# Fitting an antibody to a Prevotella DUF3127 protein

The surface this antibody Fv covers combines a short helical stretch with neighboring strands and loops, mixing charged side chains with exposed hydrophobic ones. It belongs to a DUF3127 domain-containing protein from an unclassified Prevotella. All structures and binding outcomes here are computed, not measured.

Target: MDNLKVKKIMPLQTGVSERGEWKSREVILEEIDERIQYPNQYLVRFTADRVNLVDSIKEGDTVSCHWSSRVREYRTKDGREMAAQELNGWGVKKENV

Starting antibody: VH: EVQLQQSGPELVKPGASVKMSCKASGYDFIKYFMHWVKQKPGQGLEWIGYILPGPDNTKYNEKFKGKATLTSDKSSSTAYMELSSLTSEDSAVYYCARESYLDYWGQGTLVTVSA VL: DIVMTQSPATLSVTPGDRVSLSCRASQSIYTDLHWYRQKSHESPRLLIKYASILESGIPSRFSGSGSGSDFTLSINSVEPEDVGVYYCQNTGTSTLTFGSGTKLEIK

Predicted structure:
């Protein structure tokens, strides 16, 4: 998807699991349309070595971004079935226009 | 089955340029990094850079800026590397490899720079 | 750039030996470290990704451990086919770097 504004780059998240240390970073992207009060927004998560792609962008940039869209199903602690939309980023690039 | 097929060996003169290819098959070419790696005879591995063909991102090892140029053709699922201003230091095998953890490698392209 | 230090440079062993190869990063790279084996006249082959995940088709005698800056590749019973040079590789930063390699030889 092209012509997206970088609204916010979330803090780097790190932790330790049984597999070892991990990292991820989320980016809030927004469609650019001055005619629309509430343009569509996307929360794109970059993990592992793809976190490094986020170093090439900053808040306010116009970017193109590519993701794989997945749905994660899970149960809450009180037993309800839930689903979350996940956008797993595999590419992002600053646009020069 | 994922395959990376590289172009054949090159014998070139100092000061010339060479362009080699890496044809990918068996996966979605535009979603995955294509890395290039240099190996001089009897020596270790040296990362040159990558291209991400979908968004057309490139990143170069600083040592290879101005030496290597990475491009791709999405319609043929082919990545290219051009080496310019060749010297004897450029004589090596050049590999393409998929993704940052390099799960699939091409067979290598031998470049020999000889007067 | 992150410097990847591999040791030993050469390891001479007998088939059936348990061996460990060391790789150290000059700063934390989390688990963004991968191991390759290169046999003579062949392309490198991925063995272990993300420090500890065995690549499909790689024998279970290979294992990887570590996180942060200290990593180990283990072969619990070396076979003659394991002869080659082993490389570790950093992907924890925007610049990818390889170790200088450990040559594994059979006596």
């Amino acid at each position: 998807m092209d012509n997206l504004k970088v609204k916010k780059i979330m803090p780097l998240q790190t932790g330790v699991s049984e597999r070892g240390e991990w990292k991820s970073r989320e980016v809030i992207l927004e469609e650019i349309d001055e005619r629309i009060q509430y343009p569509n927004q996307y929360l794109v998560r970059f993990t592992a070595d793809r976190v490094n792609l986020v170093d090439s962008i900053k808040e306010g940039d116009t970017v193109s971004c590519h993701w794989s869209s997945r749905v994660r199903e899970y149960r809450t602690k009180d037993g309800r079935e839930m689903a979350a939309q996940e956008l797993n980023g595999w590419g992002v690039k600053k646009e020069n226009v | 089955e994922v395959q990376l097929q590289q172009s054949g060996p090159e014998l070139v003169k100092p000061g010339a340029s060479v362009k080699m290819s890496c044809k990918a098959s068996g996966y979605d070419f535009i979603k995955y990094f294509m890395h290039w790696v240099k190996q001089k005879p009897g020596q270790g591995l040296e990362w040159i850079g990558y291209i991400l063909p979908g968004p057309d991102n490139t990143k170069y090892n600083e040592k290879f800026k101005g030496k290597a140029t990475l491009t791709s053709d999405k319609s043929s699922s082919t990545a290219y590397m051009e080496l310019s201003s060749l010297t004897s230091e450029d004589s090596a095998v050049y590999y393409c490899a998929r993704e940052s953890y390099l799960d699939y490698w091409g067979q290598g392209t031998l470049v020999t720079v000889s007067a | 750039d992150i410097v990847m230090t591999q040791s030993p440079a050469t390891l001479s062993v007998t088939p059936g030996d348990r061996v460990s190869l060391s790789c150290r990063a000059s700063q934390s790279i989390y688990t963004d470290l991968h191991w390759y084996r290169q046999k003579s006249h062949e392309s490198p082959r991925l063995l272990i990704k993300y420090a500890s995940i065995l690549e499909s088709g790689i024998p279970s005698r290979f294992s990887g451990s570590g996180s942060g800056s200290d990593f180990t590749l283990s072969i619990n019973s070396v076979e003659p086919e394991d002869v080659g040079v082993y490389y570790c590789q950093n992907t924890g930063t925007s610049t990818l770097t390889f170790g200088s390699g450990t040559k594994l030889e059979i006596k």

Numbering runs sequentially along each chain, without an antibody numbering scheme. Initially, heavy-chain F33 lies against target R50 and L53, while salt bridges join heavy-chain E99 to target R50 and light-chain D32 to target K23. Each variant is built from, and compared with, the incumbent, the best design so far.

## Heavy-chain K31R/F33E/L52I

Problem: What happens when CDR-H1 trades a ring for an acid, alongside two conservative swaps?

Solution: The modelled interaction gets far weaker. No reliable pose emerges, but losing the F33 ring against target R50 and L53 is a plausible cause. The other mutations, both near target W90, may contribute.

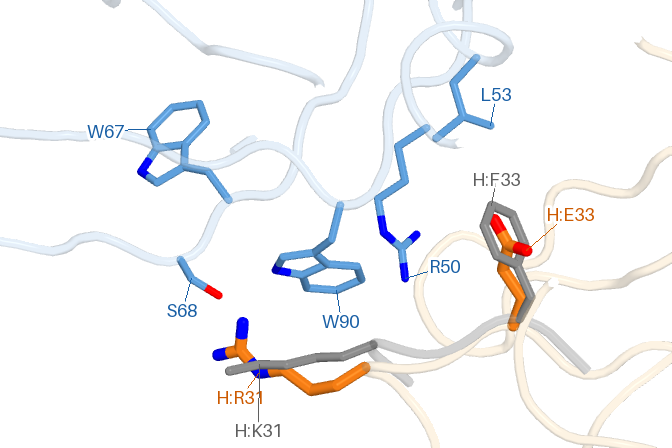
Heavy-chain F33E/K31R overlaid on the incumbent's pose near target R50, L53 and W90, with old side chains gray, new ones orange and target residues blue. Throughout, dashed lines are the polar contacts of just the one model drawn; the text goes by what most predictions agree on, which may be fewer bonds.

## Heavy-chain K31G/F33P and light-chain T93N

Problem: How do glycine and proline fare in CDR-H1, with asparagine in CDR-L3?

Solution: This is a far poorer predicted binder, with no dependable placement. It removes side chains resting on target W90, R50 and L53, and may reshape CDR-H1. Light-chain T93 bonds to target N52 through its backbone, which asparagine could in principle preserve.

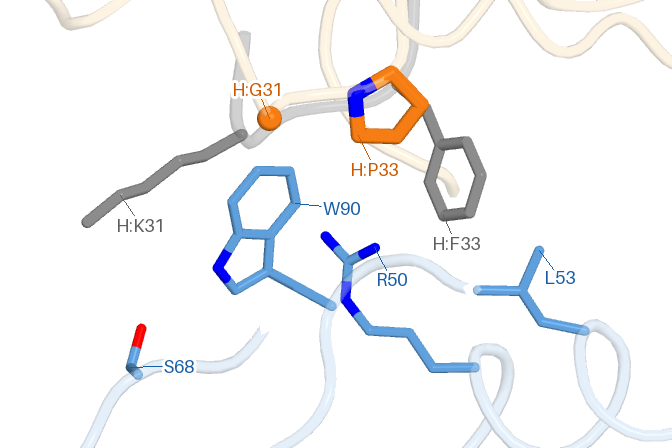
Heavy-chain F33P/K31G on the incumbent's pose, beside target R50, L53 and W90.

## Heavy-chain Y50P/D56K

Problem: What do a proline and a charge reversal do in CDR-H2?

Solution: Predicted binding falls sharply, and the pose becomes uncertain. In the incumbent, heavy-chain Y50 grazes target L53 and the D56 backbone bonds to target K93. Lysine may repel K93, while proline may distort the binder's strand.

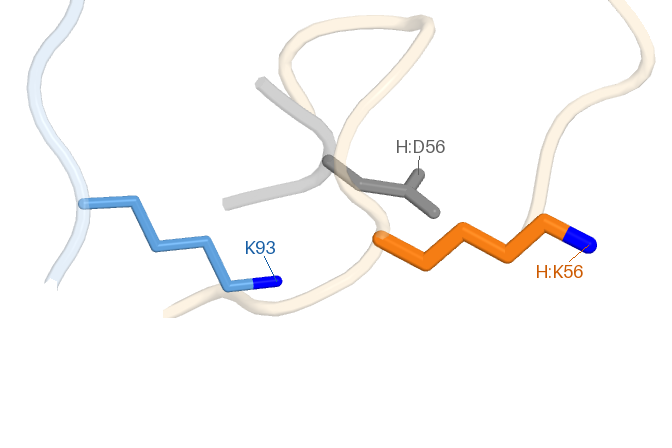
Heavy-chain D56K on the incumbent's pose, beside target K93.

## Heavy-chain F33L/E99I and light-chain Y30S

Problem: Can aliphatic residues serve in CDR-H1 and CDR-H3, with serine in CDR-L1?

Solution: The modelled interaction is much weaker, and no trustworthy complex forms. Isoleucine cannot keep the salt bridge to target R50, and the rings against target R50, L53 and T14 disappear. Disturbing both partners of R50 is probably costly.

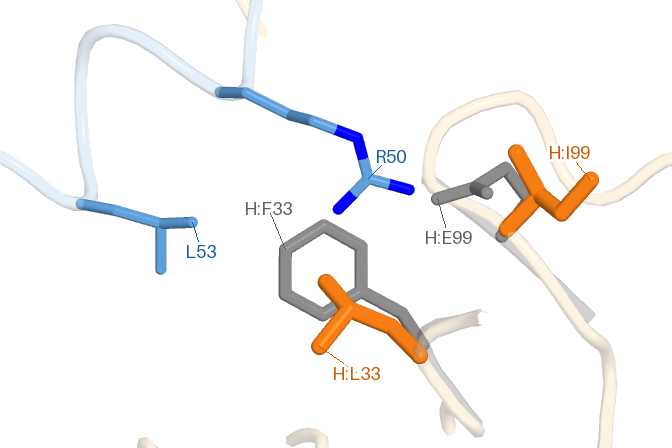
Heavy-chain F33L/E99I on the incumbent's pose, with target R50 and L53.

## Heavy-chain Y50W/P55T and light-chain Y30F

Problem: What if two tyrosines become other aromatics and CDR-H2 trades proline for threonine?

Solution: The result is a far poorer predicted binder. The original residues meet target L53, H66 and T14, respectively. With the new pose unresolved, contacts do not identify the cause.

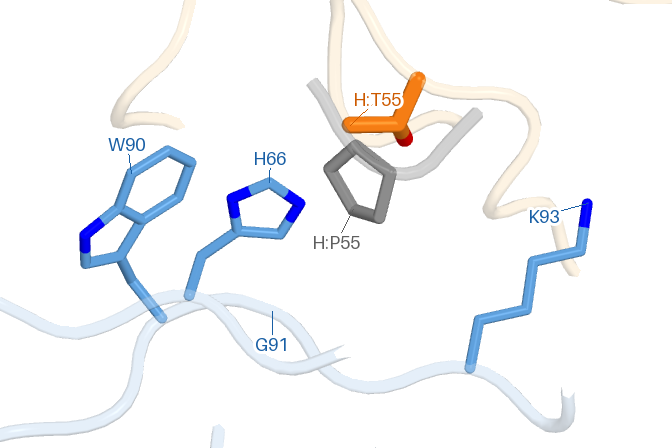
Heavy-chain P55T near target H66, W90 and K93.

## Heavy-chain N57L and light-chain S94G

Problem: What follows from removing polar side chains in CDR-H2 and CDR-L3?

Solution: The modelled interaction gets stronger, and this variant becomes the incumbent. Leucine gives up asparagine's hydrogen bond to the target V92 backbone and only brushes target L53 and V92. However, heavy-chain P55 gains packing and a backbone hydrogen bond with target K93, suggesting that the loop settles differently. Light-chain position 94 stays marginal to target N52. Neither mutation can be credited alone.

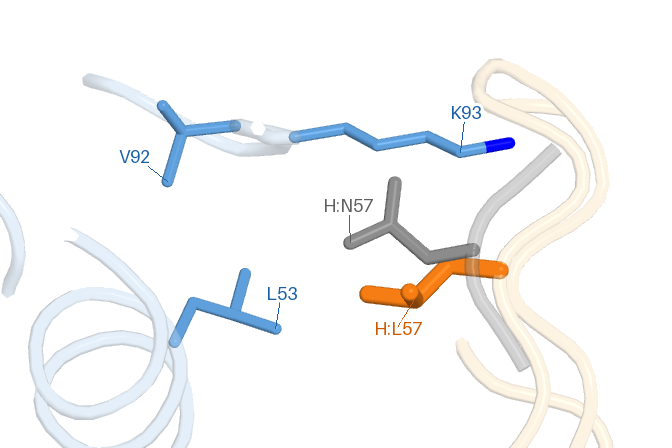
Heavy-chain N57L beside target L53, V92 and K93.

## Heavy-chain L52R/D56S/Y101F

Problem: How does a more positive CDR-H2 fare, with one hydroxyl fewer in CDR-H3?

Solution: Predicted binding is much weaker, without a credible pose. Heavy-chain L52 sits against target L53 in the incumbent, so arginine probably forces charge into a hydrophobic contact. The other two original residues only skim target K93 and D49.

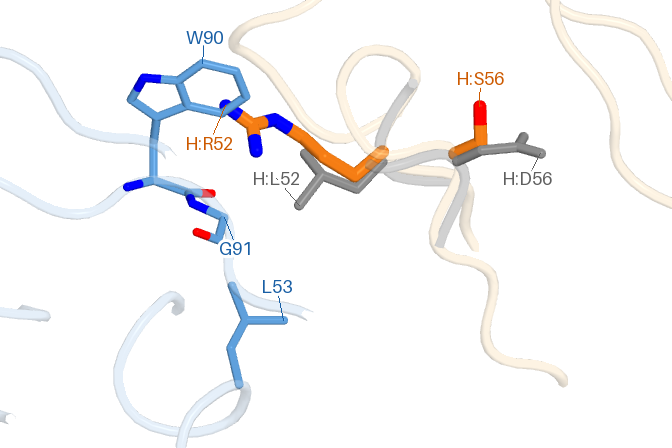
Heavy-chain L52R/D56S on the incumbent's pose, near target L53, W90 and G91.

## Heavy-chain P55A and light-chain T31K/G92Y

Problem: What comes of alanine in CDR-H2 and larger residues in CDR-L1 and CDR-L3?

Solution: This is a better predicted binder, and all three mutations carry forward. Light-chain position 31 shifts from target E21 to W22, whose ring can suit lysine's long hydrocarbon stem. Light-chain Y30 and D32 also gain contact with W22, the latter adding a hydrogen bond. These gains may outweigh alanine's looser contact with target H66 and K93. The new tyrosine hardly reaches target K23 and N52.

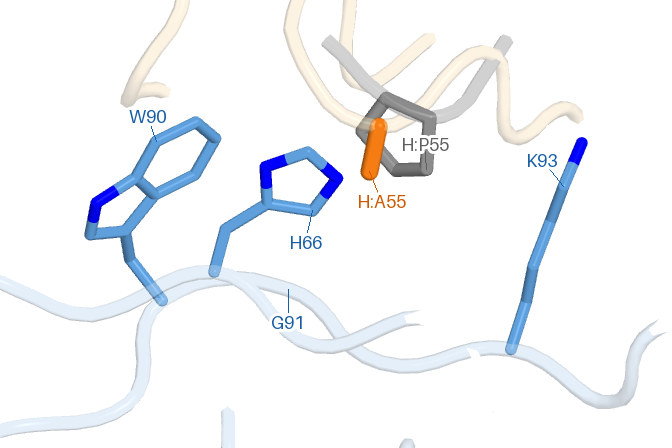
Heavy-chain P55A with target H66, W90 and K93.

## Heavy-chain A55S and light-chain Y30D

Problem: Do a hydroxyl in CDR-H2 and an acid in CDR-L1 suit this surface?

Solution: The modelled interaction weakens greatly, leaving the pose in doubt. Aspartate removes the ring lying against target W22 and may be repelled by target E21. Serine replaces an alanine with only glancing contacts, and its share is unclear.

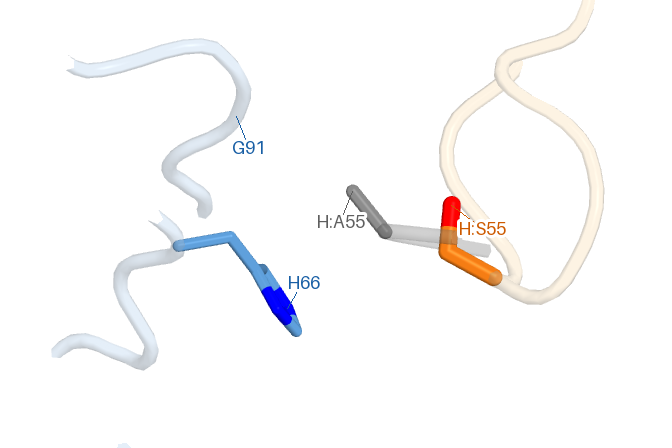
Heavy-chain A55S on the incumbent's pose, near target H66 and G91.

## Heavy-chain Y32H/L52I and light-chain Y30R

Problem: What about histidine in CDR-H1, isoleucine in CDR-H2 and arginine in CDR-L1?

Solution: Predicted binding strengthens, giving a new incumbent. Isoleucine nestles against target L53 and W90, which leucine only grazes, so its branching may fit better here. Its earlier appearance in a poorer variant comes with different companions, including F33E. Arginine contacts target T14 in place of W22, light-chain K31 gains target E21, and histidine remains peripheral to target R50. The combination prevails even though light-chain D32 and Y50 lose target W22 and G20, respectively.

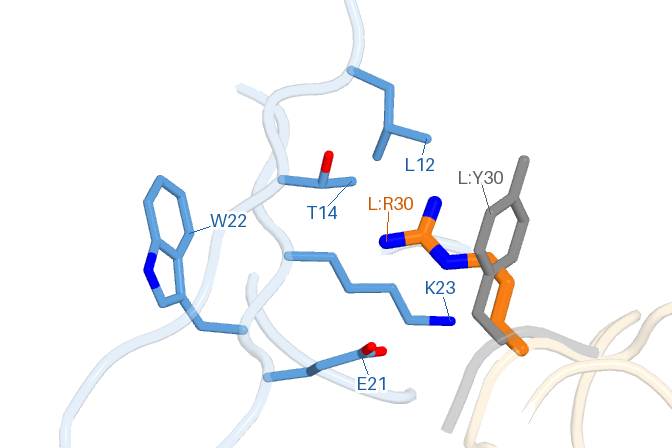
Light-chain Y30R among target T14, E21, W22 and K23.

## Heavy-chain K31L and light-chain R30S/D32Y

Problem: What happens when three charged residues in CDR-H1 and CDR-L1 turn neutral?

Solution: The variant is a far poorer predicted binder. Tyrosine lies against target K23 and A48 but forfeits the salt bridge. Leucine keeps contact with target W90 but loses the hydrogen bond to S68, and serine lets go of target T14. Packing on target L53 and E21 also diminishes. The new ring apparently cannot repay these losses.

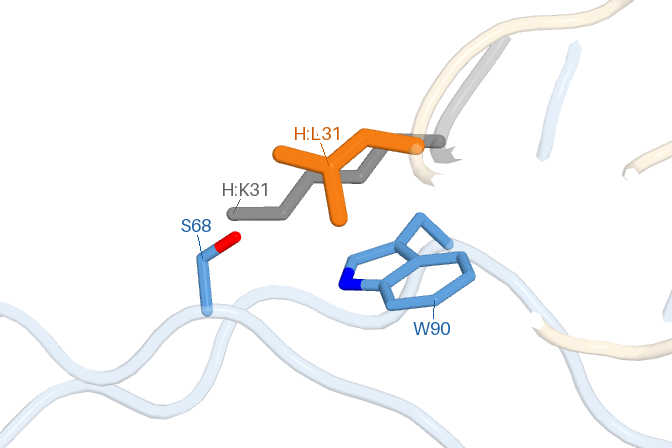
Heavy-chain K31L beside target S68 and W90.

## Heavy-chain G54P/A55G

Problem: How does CDR-H2 respond when its backbone flexibility is rearranged?

Solution: The modelled interaction becomes far weaker, with no secure pose. In the incumbent, G54 skims target H66 and W90, and the A55 backbone bonds to target K93. Proline may forbid the turn that positions this bond.

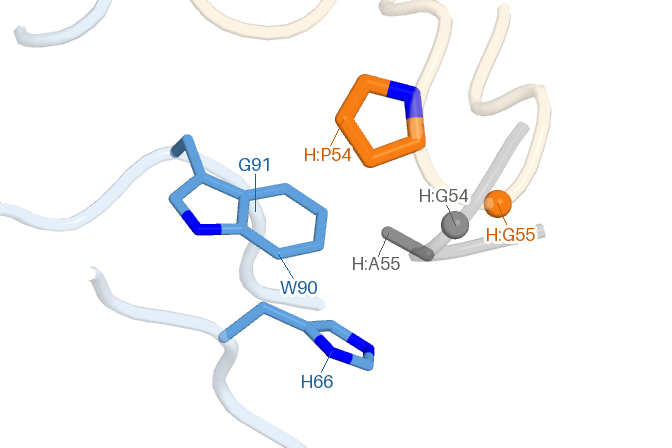
Heavy-chain G54P/A55G near target H66, W90 and G91.

## Heavy-chain I52L/E99W/S100D

Problem: What if CDR-H2 regains leucine while CDR-H3 takes tryptophan and aspartate?

Solution: Predicted binding drops steeply. Tryptophan rests on target R50 but cannot replace the salt bridge, aspartate puts negative charge beside target D49, and leucine loosens contact with target L53 and W90. Each could contribute, as could light-chain R30 now approaching the positive target K23.

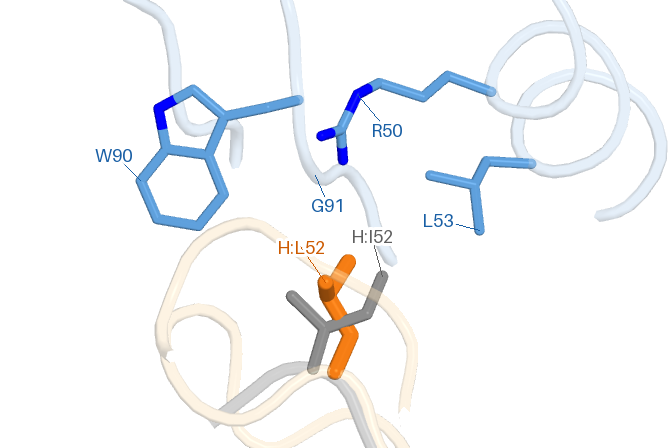
Heavy-chain I52L with target R50, L53 and W90.

## Heavy-chain A55L and light-chain T91S/G94A

Problem: How does a larger hydrophobic residue in CDR-H2 combine with two small CDR-L3 changes?

Solution: This is a poorer predicted binder. Leucine spreads across target H66 and W90 through K93, and CDR-L3 gains backbone bonds to target N52. Yet light-chain position 91 loses its hydrogen bond to target D49, and heavy-chain D56 loses its backbone bond to target K93. Those bonds may matter more than the added contact.

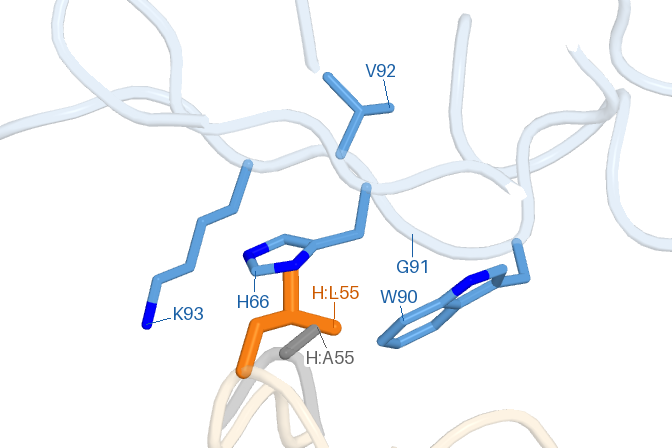
Heavy-chain A55L beside target H66, W90, V92 and K93.

## Heavy-chain G54I and light-chain D32Y

Problem: What does extra bulk do in CDR-H2 and CDR-L1?

Solution: The modelled interaction gets much weaker, and placement is unreliable. Tyrosine again removes the salt bridge to target K23, and any relief of repulsion from target D49 seems insufficient. Isoleucine may also strain the turn near target H66 and W90.

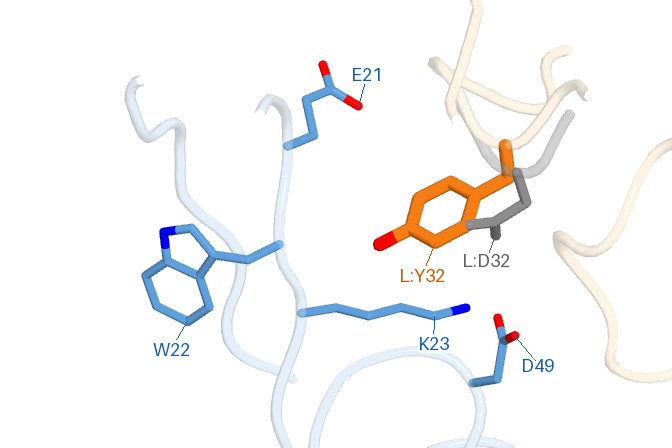
Light-chain D32Y among target E21, W22, K23 and D49.

## Heavy-chain A55K/L57F and light-chain K31D

Problem: What results from lysine and phenylalanine in CDR-H2, with a charge reversal in CDR-L1?

Solution: A far poorer predicted binder results, without a convincing pose. Both heavy-chain positions contact target K93 in the incumbent, and light-chain K31 meets target E21. The mutations may therefore bring like charges together at both sites.

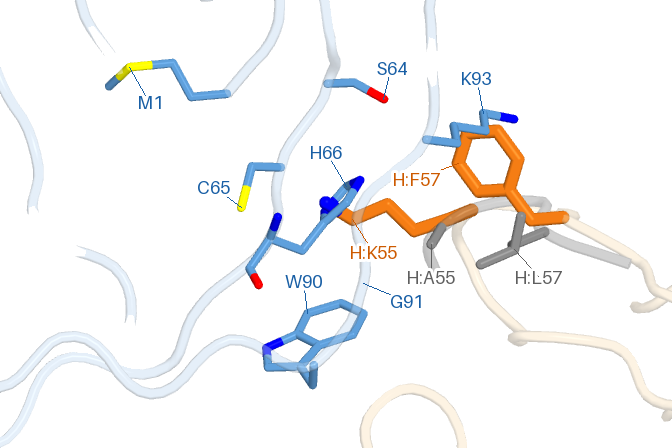
Heavy-chain A55K/L57F on the incumbent's pose, near target H66, W90 and K93.

## Heavy-chain F33Y/A55S and light-chain T91S

Problem: How much do two added hydroxyls and one removed methyl matter?

Solution: Predicted binding is far weaker, and the complex is too uncertain to show why. Tyrosine may crowd target R50 and L53, while the serines may disturb hydrogen bonds to target K93 and D49.

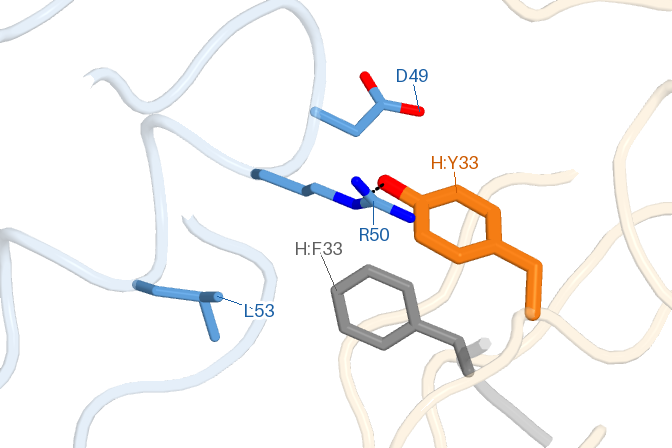
Heavy-chain F33Y on the incumbent's pose, beside target D49, R50 and L53.

## What this target wants from a binder

The best design carries heavy-chain Y32H/L52I/P55A/N57L and light-chain Y30R/T31K/G92Y/S94G. It is a far better predicted binder than the start, with an interface modelled at moderate confidence.

Final antibody: VH: EVQLQQSGPELVKPGASVKMSCKASGYDFIKHFMHWVKQKPGQGLEWIGYIIPGADLTKYNEKFKGKATLTSDKSSSTAYMELSSLTSEDSAVYYCARESYLDYWGQGTLVTVSA VL: DIVMTQSPATLSVTPGDRVSLSCRASQSIRKDLHWYRQKSHESPRLLIKYASILESGIPSRFSGSGSGSDFTLSINSVEPEDVGVYYCQNTYTGTLTFGSGTKLEIK

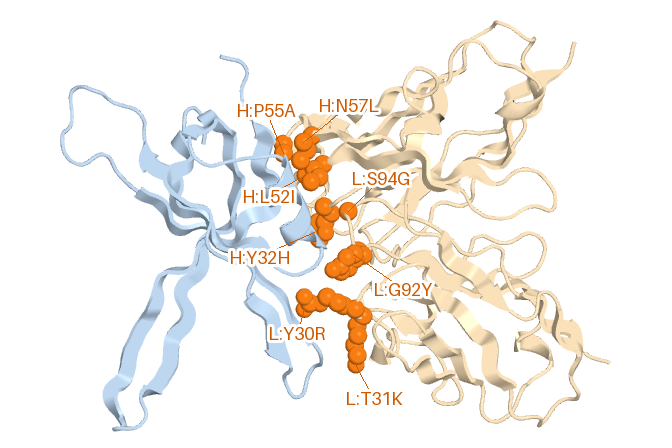
The final complex, with the target pale blue, the binder pale orange and side chains that differ from the start as orange spheres.

The predictions favor acids facing the target's basic residues: heavy-chain E99 at R50 and light-chain D32 at K23. They favor hydrophobic cover from heavy-chain F33 and I52 over target L53 and W90, with heavy-chain K31 lying along W90 and bonding to target S68. Target D49 is served by neutral hydroxyl-bearing residues, namely light-chain Y50 and T91 and heavy-chain S100. In CDR-H2, the favored combination is a small G54 and A55, backbone bonds to target K93, and L57 resting against that lysine.

The predictions disfavor replacing heavy-chain F33 or G54, trading salt bridges for bulk, and placing like charges near target D49, E21 or K93. Because every variant combines mutations, these preferences for individual positions remain inferences.